# Editing a minibinder against a tail fiber assembly protein

The site on this Enterobacteriaceae tail fiber assembly protein mixes oily and charged surfaces. One helix sets leucines beside lysines and arginines, while a neighbouring region offers tyrosines and a glutamate. A binder has to cover the nonpolar patches without stranding the charges among them. All structures and binding effects described here are computed, not measured.

Target sequence: MNYWFSPKNNAFYPVALKESYEAAGSLPDDIIDVSDDIFIEFSGTPPEGKTRSVGADSMPCWEDLPVESLSKEELKAQARRLRDYLLKPLIK

Starting 69-residue minibinder: GVKLSEEEVREIIKVAKELGDYEYEIRRIDGETYYVITIFQYNNVIIIIYNKDTGEAIIIHPPYKRLKR

Predicted starting complex, target first:
């Protein structure tokens, strides 16, 4: 098992980062082991009109993408802004 | 920040390549070399900023704001 899934956060956590998460206190308390097949299916590009959600079994599932959702490119721009924000204190 | 070995960082980059949707850059900041890795996971992002010279890293998993408002 190479990945955990947190139902509360709807997010996958690489097991390779275990020590880093523990040192930072940032590993959620609800992680579960998931197969690599589950990770591959639900961490990639969703089927058209779908987004990853959490099912009643606490496992990833596909649900209809809300009409008001940001696009993939808008989400990536959000991530780049956060990355740049984190880099800013390092630049002199 | 947390300490990572170069081997741990290589493993993270390998994982990012398997995910297929990521950005990776090397930056020199104030004489130090940083590996900056961004892994896009539709509902969240993984951001790793690793200082190769000290071994220190910042690793975060923020959720996206998914709605326009």

Each candidate is built on and compared with the current lead, the best design so far. Residues belong to the binder unless marked as the target's.

## E23P, K65P and R66Y

The complex with this candidate is predicted to be far weaker than with the starting design, and no reliable pose emerges. E23 normally forms salt bridges with target R80 and R83, while K65 and R66 hydrogen-bond to target Q78, T51 and L70. Proline removes the charge at 23 and may also distort its strand.

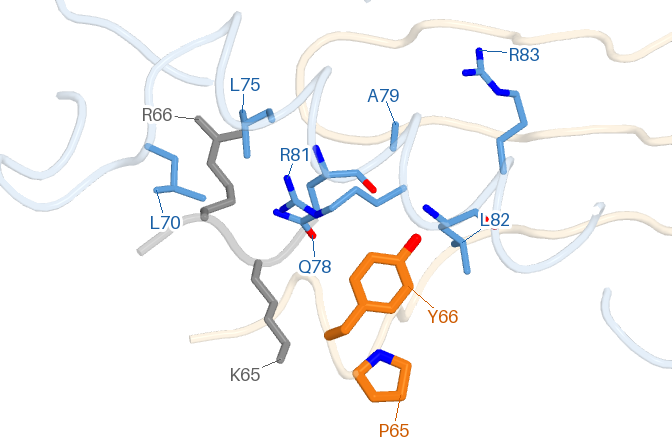
R66Y and K65P overlaid on the earlier pose near target L70, L75 and Q78, with old side chains gray, new ones orange and target residues blue. Dashes in these pictures mark polar contacts in a single prediction; a bond that most other predictions lack is treated as absent in the text.

## V2S, T38D and F40W

When these edits are applied, contact with the target should weaken sharply, and the pose becomes uncertain. In the lead, V2 rests on target S20, A23 and A24, T38 grazes target R83, and F40 lies against target K76 and A79. Lost nonpolar contact, a partly buried charge or crowding by tryptophan could each contribute.

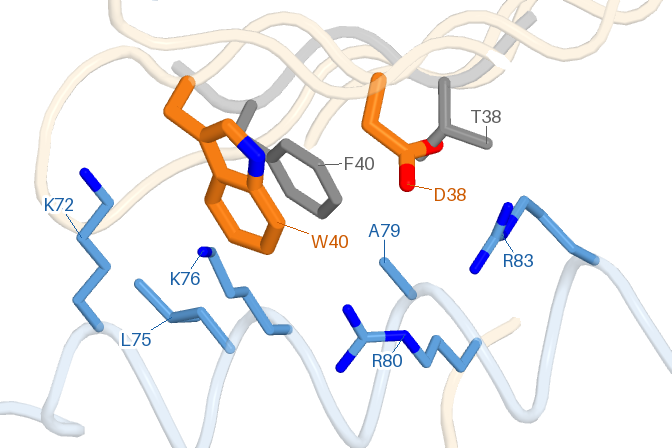
F40W and T38D near target K76, A79, R80 and R83.

## Y42F and N44H

These edits give a severely compromised predicted affinity, with no dependable pose. Y42 sits against target G44, T45, P46 and K72 and hydrogen-bonds to target T45. Phenylalanine lacks its hydroxyl, and histidine adds bulk where N44 only brushes the target. Either may be responsible.

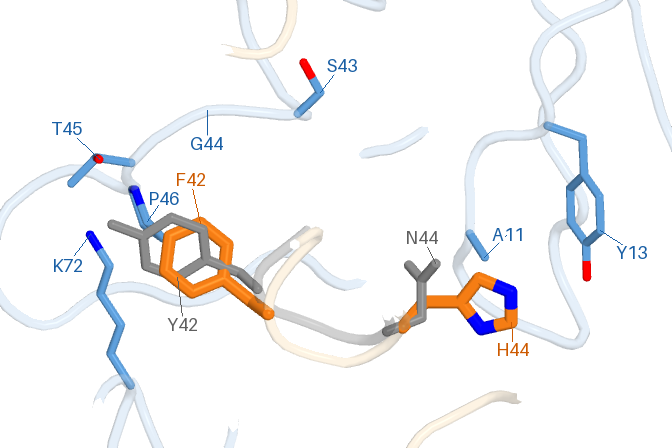
Y42F and N44H near target A11, Y13, T45 and P46.

## I46E, R66A and K68R

This candidate is modelled to bind far less tightly and cannot be placed with confidence. Glutamate puts a charge where I46 covers target P14, which is plausibly costly. Alanine also removes the R66 side chain, and arginine alters a position whose backbone pairs with target E68.

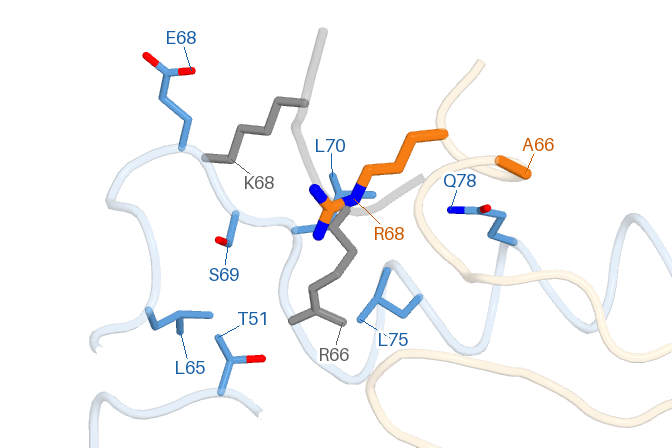
K68R and R66A overlaid on the earlier pose near target T51, E68 and L70.

## T38L, F40Y and I59F

With these edits, contact with the target should strengthen greatly. Where T38 only grazes target R83, leucine packs against target A79, R80 and R83. I59 scarcely reaches target S20 and Y21, whereas phenylalanine engages both, along with target L17 and A24. Y40 keeps the contact with target K76 but loses target A79.

Larger nonpolar side chains appear to fill spare room at 38 and 59, although no edit is tested alone. This candidate becomes the current lead.

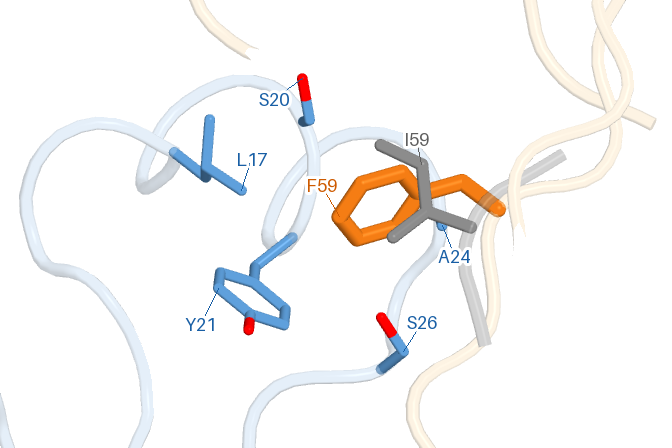
I59F among target L17, S20, Y21 and A24.

## Y40D and H61I

Introduced into the binder, this pair greatly reduces predicted affinity and leaves the pose unresolved. Aspartate removes the ring lying against target K76. Isoleucine cannot reproduce the hydrogen bond from H61 to target Y21, and may fit poorly against target Y13.

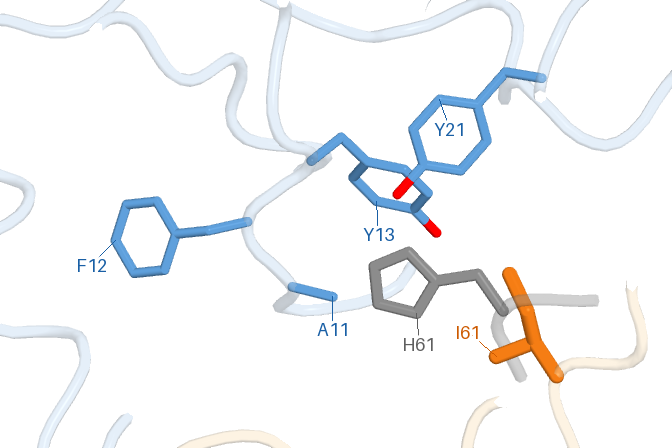
H61I overlaid on the earlier pose near target Y13 and Y21.

## E8D and I60H

This candidate is predicted to bind about as tightly as the current lead, which stays in place. The shorter D8 draws back from the like-charged target E19 but makes little contact. H60 keeps the packing of I60 on target L82 and adds target L86, while Y42 loses a hydrogen bond to target T51. These shifts may offset one another.

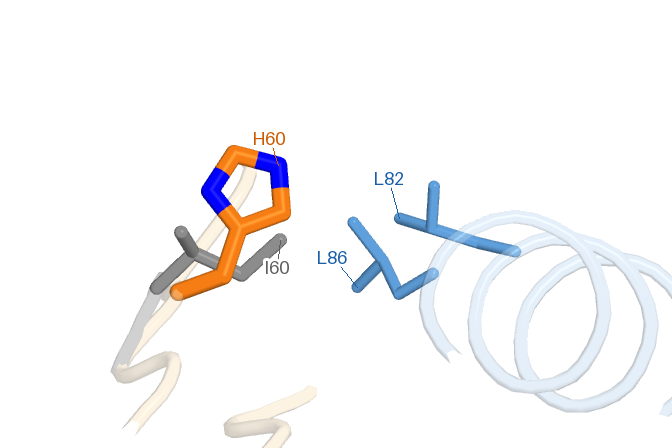
I60H beside target L82 and L86.

## E8M, D30N and P62I

When these edits are applied, binding should persist essentially unchanged, so they are not kept. M8 removes the negative charge near target E19 and packs against it and target S20. Position 30 trades contact with target K92 for a hydrogen bond to the backbone of target L90. I62, like proline, only skims target L82. The contacts do not explain the lack of gain.

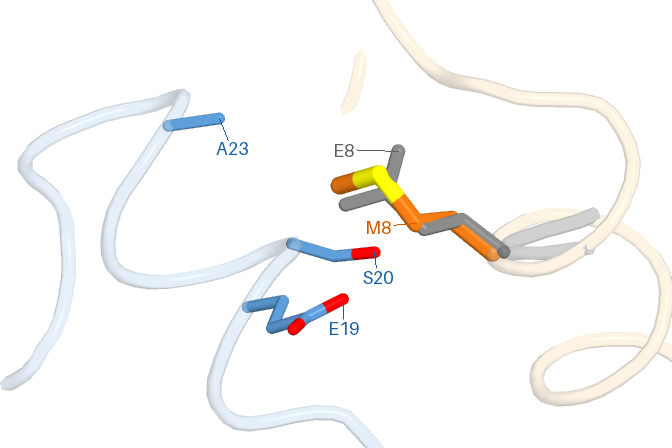
E8M beside target E19, S20 and A23.

## D30N, Q41M and P62I

These edits give a lower predicted affinity. N30 again bonds to the backbone of target L90, and I62 now packs on target L82, but M41 stays as loosely engaged as glutamine. Elsewhere, I60 leaves target L82 and Y42 loses its bond to target T51, which may outweigh the gains.

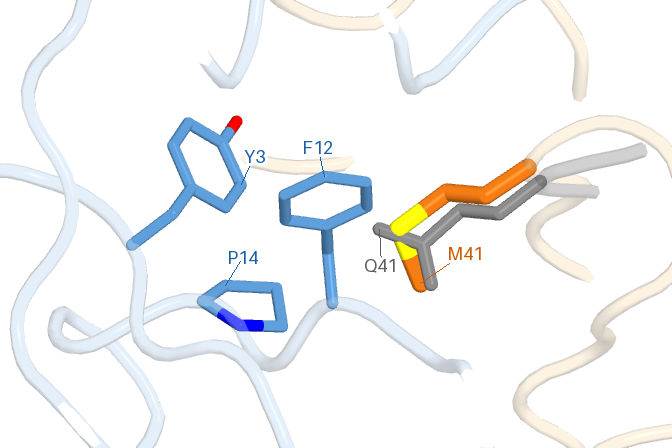
Q41M near target Y3, F12 and P14.

## L4F, E11D and I47V

The modelled complex is much weaker than that of the current lead. F4 adds target A23 to its contact with target S20, and position 11 remains peripheral. Valine, however, barely reaches target L82, which I47 covers. L38 also loses target A79 and F59 loses target L17, suggesting looser nonpolar packing overall.

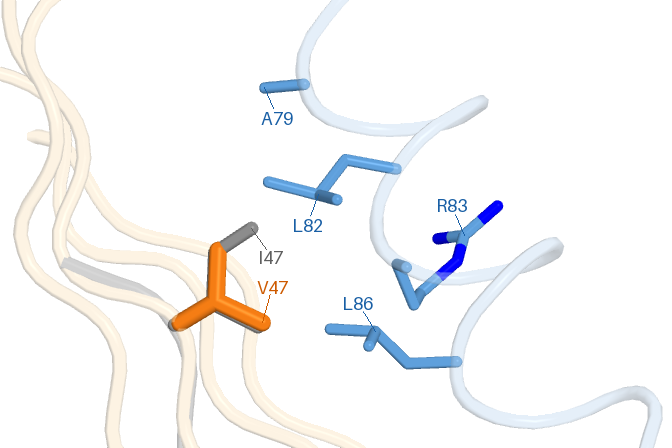
I47V facing target A79, L82, R83 and L86.

## I12V, N43R and P63E

Contact with the target should weaken markedly with these edits. V12 still packs on target L17, and position 63 still only brushes target N9. The clearest change is at 43, where arginine gives up the hydrogen bond to target R52 and brings a like charge near it, a likely contributor.

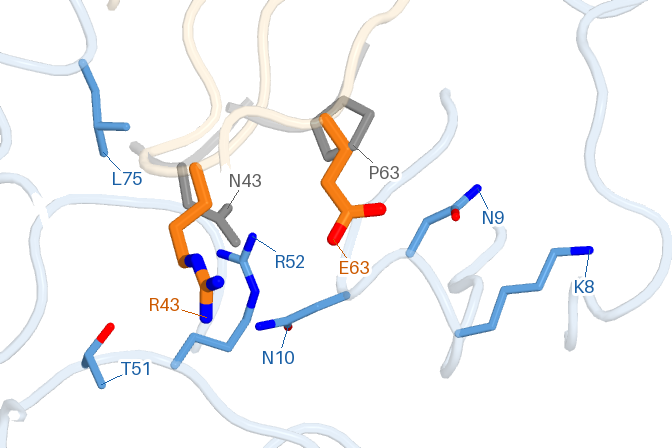
N43R and P63E near target N9, N10, T51 and R52.

## E25N, Y34L and H61Y

Predicted affinity is heavily compromised, and no convincing pose is found. E25 has little contact with target R83, but Y34 covers target L90 and H61 fits against target Y13 and Y21. Both replacements of H61 accompany large losses, suggesting that its size and hydrogen bonding matter, though neither is tested alone.

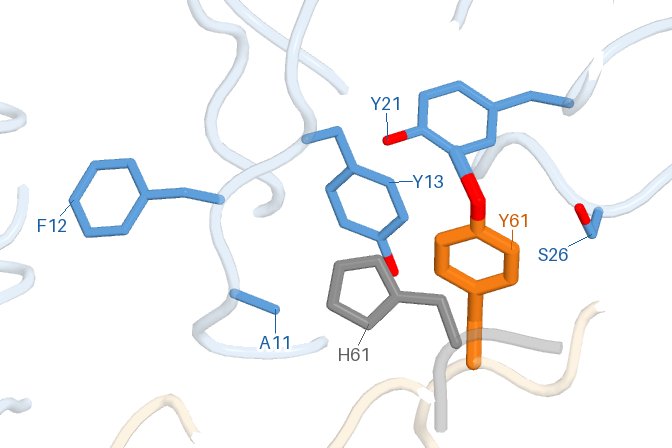
H61Y near target F12, Y13 and Y21.

## I29V, I49Y and R66L

This candidate is expected to bind far less tightly, and its placement is unreliable. I29 packs on target L90 and I91, and I49 on target L86 and L87. Valine may underfill the first patch and tyrosine crowd the second. R66 has no persistent contact to lose in the current lead.

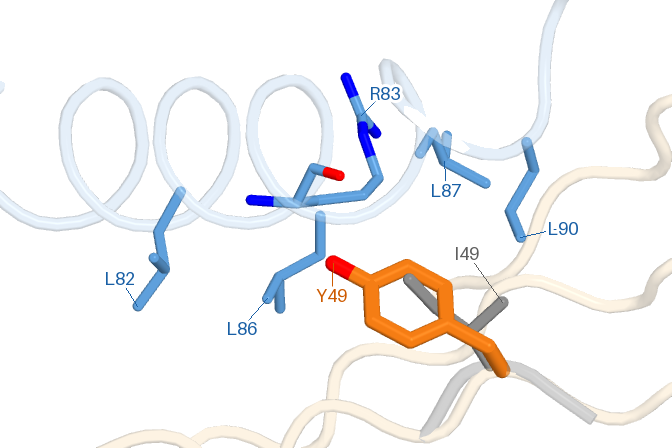
I49Y overlaid on the earlier pose near target L86, L87 and L90.

## E8M and D30N

When this pair is applied, contact with the target should strengthen. M8 replaces a probable repulsion from target E19 with packing on target E19 and S20. N30 leaves target K92 and hydrogen-bonds to the backbone of target L90. K65 and R66 also regain backbone hydrogen bonds with target Q78 and L70.

The same pair gives no predicted gain alongside P62I, which suggests that losing that proline cancels the benefit. This candidate becomes the current lead.

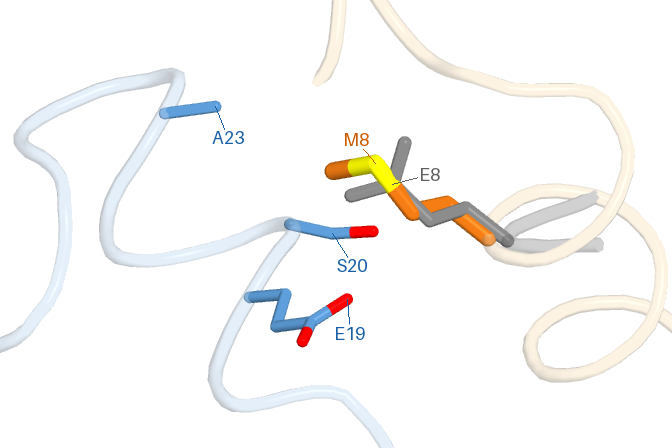
E8M near target E19, S20 and A23.

## K14R and V36I

These edits reduce predicted affinity. R14 just reaches target A16, where lysine makes no lasting contact, and I36 packs on target R83 and L87 as valine does. The contacts offer no clear explanation.

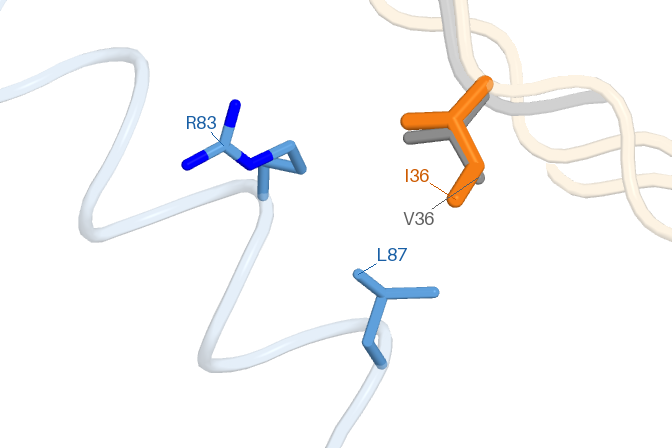
V36I beside target R83 and L87.

## L19I and Q41M

This candidate is predicted to bind less tightly than the current lead. I19 retains target Y3 and F39. M41 goes well beyond glutamine's light contact, packing on target F12, P14 and F39 and forming a backbone hydrogen bond to target R52. However, N43 loses its bond to target N10, R66 its bond to target L70, and F59 its contact with target A24. The local gain appears to come at a cost elsewhere.

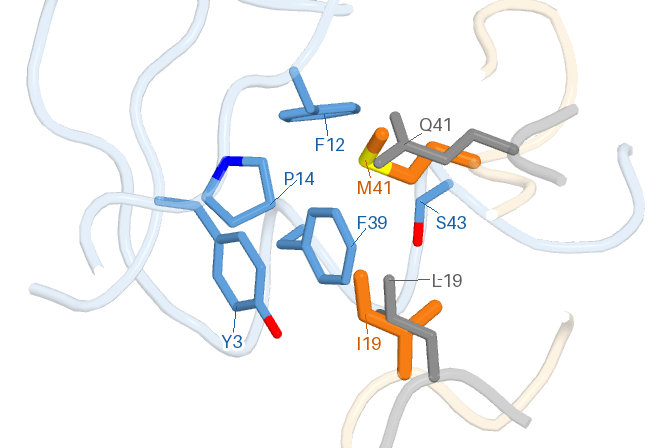
Q41M and L19I near target Y3, F12, P14 and F39.

## L67I and R69Q

With these edits, contact with the target should weaken. L67 packs on target P66 and E68, whereas isoleucine only grazes target S69, and K68 slips off target L70. Neither residue at 69 makes a stable contact, so branching next to the backbone at 67 is the likelier cause.

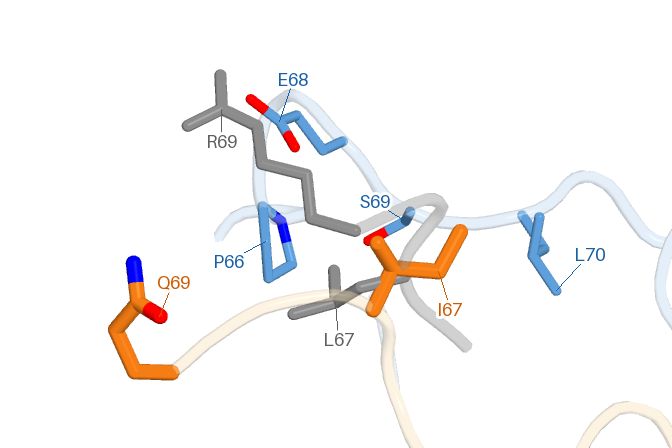
L67I and R69Q near target P66, E68, S69 and L70.

## I29V, I60L and K68R

Introduced together, these edits compromise predicted affinity. V29 keeps target I91 but loses target L90, and position 60 moves from target L82 to target L86. R68 loses both the backbone pairing with target E68 and the packing on target L70. These losses probably add up, despite the conservative chemistry.

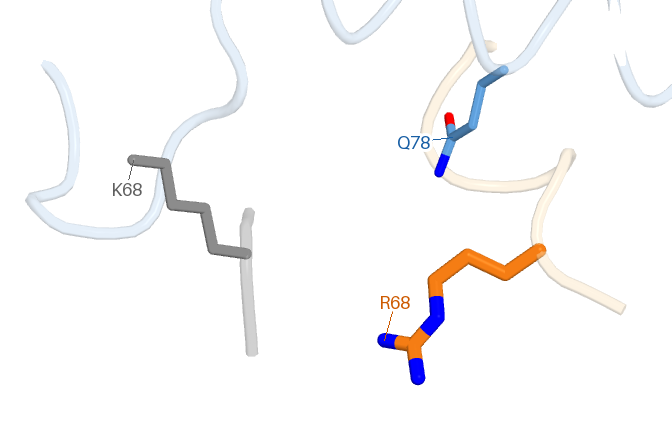
K68R near target Q78, with the old binder overlaid on the new pose.

## The resulting design

The best design carries E8M, D30N, T38L, F40Y and I59F. It has a confidently modelled interface and is predicted to bind far more tightly than the starting design.

Final sequence: GVKLSEEMVREIIKVAKELGDYEYEIRRINGETYYVILIYQYNNVIIIIYNKDTGEAIFIHPPYKRLKR

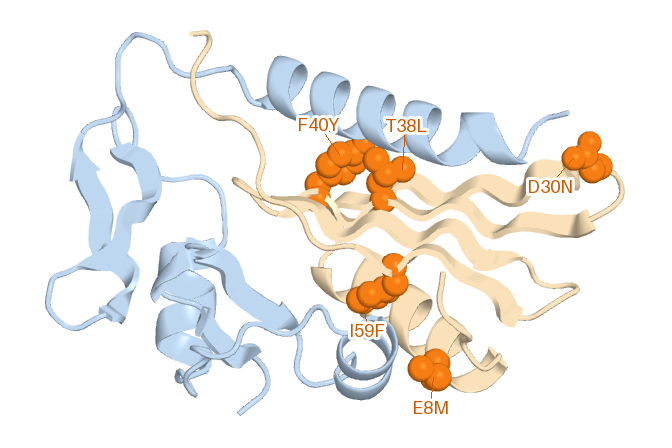
The whole final complex, with the target pale blue, the binder pale orange and side chains that differ from the start shown as orange spheres.

## What the target wants

The predictions favor close nonpolar packing along the target's long helix: L38 on target A79 and R83, I47 on target L82, I49 on target L86 and L87, and I29 and Y34 on target L90. On the neighbouring surface, they favor a ring at 59 against target L17 and Y21, an uncharged side chain at 8 beside target E19, and nonpolar cover from I46 over target P14.

Polar groups need specific partners. The acidic D21 pairs with target K72 and K76, and E23 with target R80 and R83. N30 bonds to the backbone of target L90, N43 to target N10 and R52, and H61 to target Y21. Tyrosines at 40 and 42 lie against target K76 and P46, respectively, while residues 65 to 68 hold the target mainly through backbone hydrogen bonds, helped by L67.

Because the edits come in groups, individual preferences remain inferences. The predictions argue against shortening the packed isoleucines, placing charges on nonpolar patches or beside like charges, replacing H61 or P62, and reshaping the C-terminal loop. Added bulk is favored only where it fills space while leaving most surrounding contacts intact.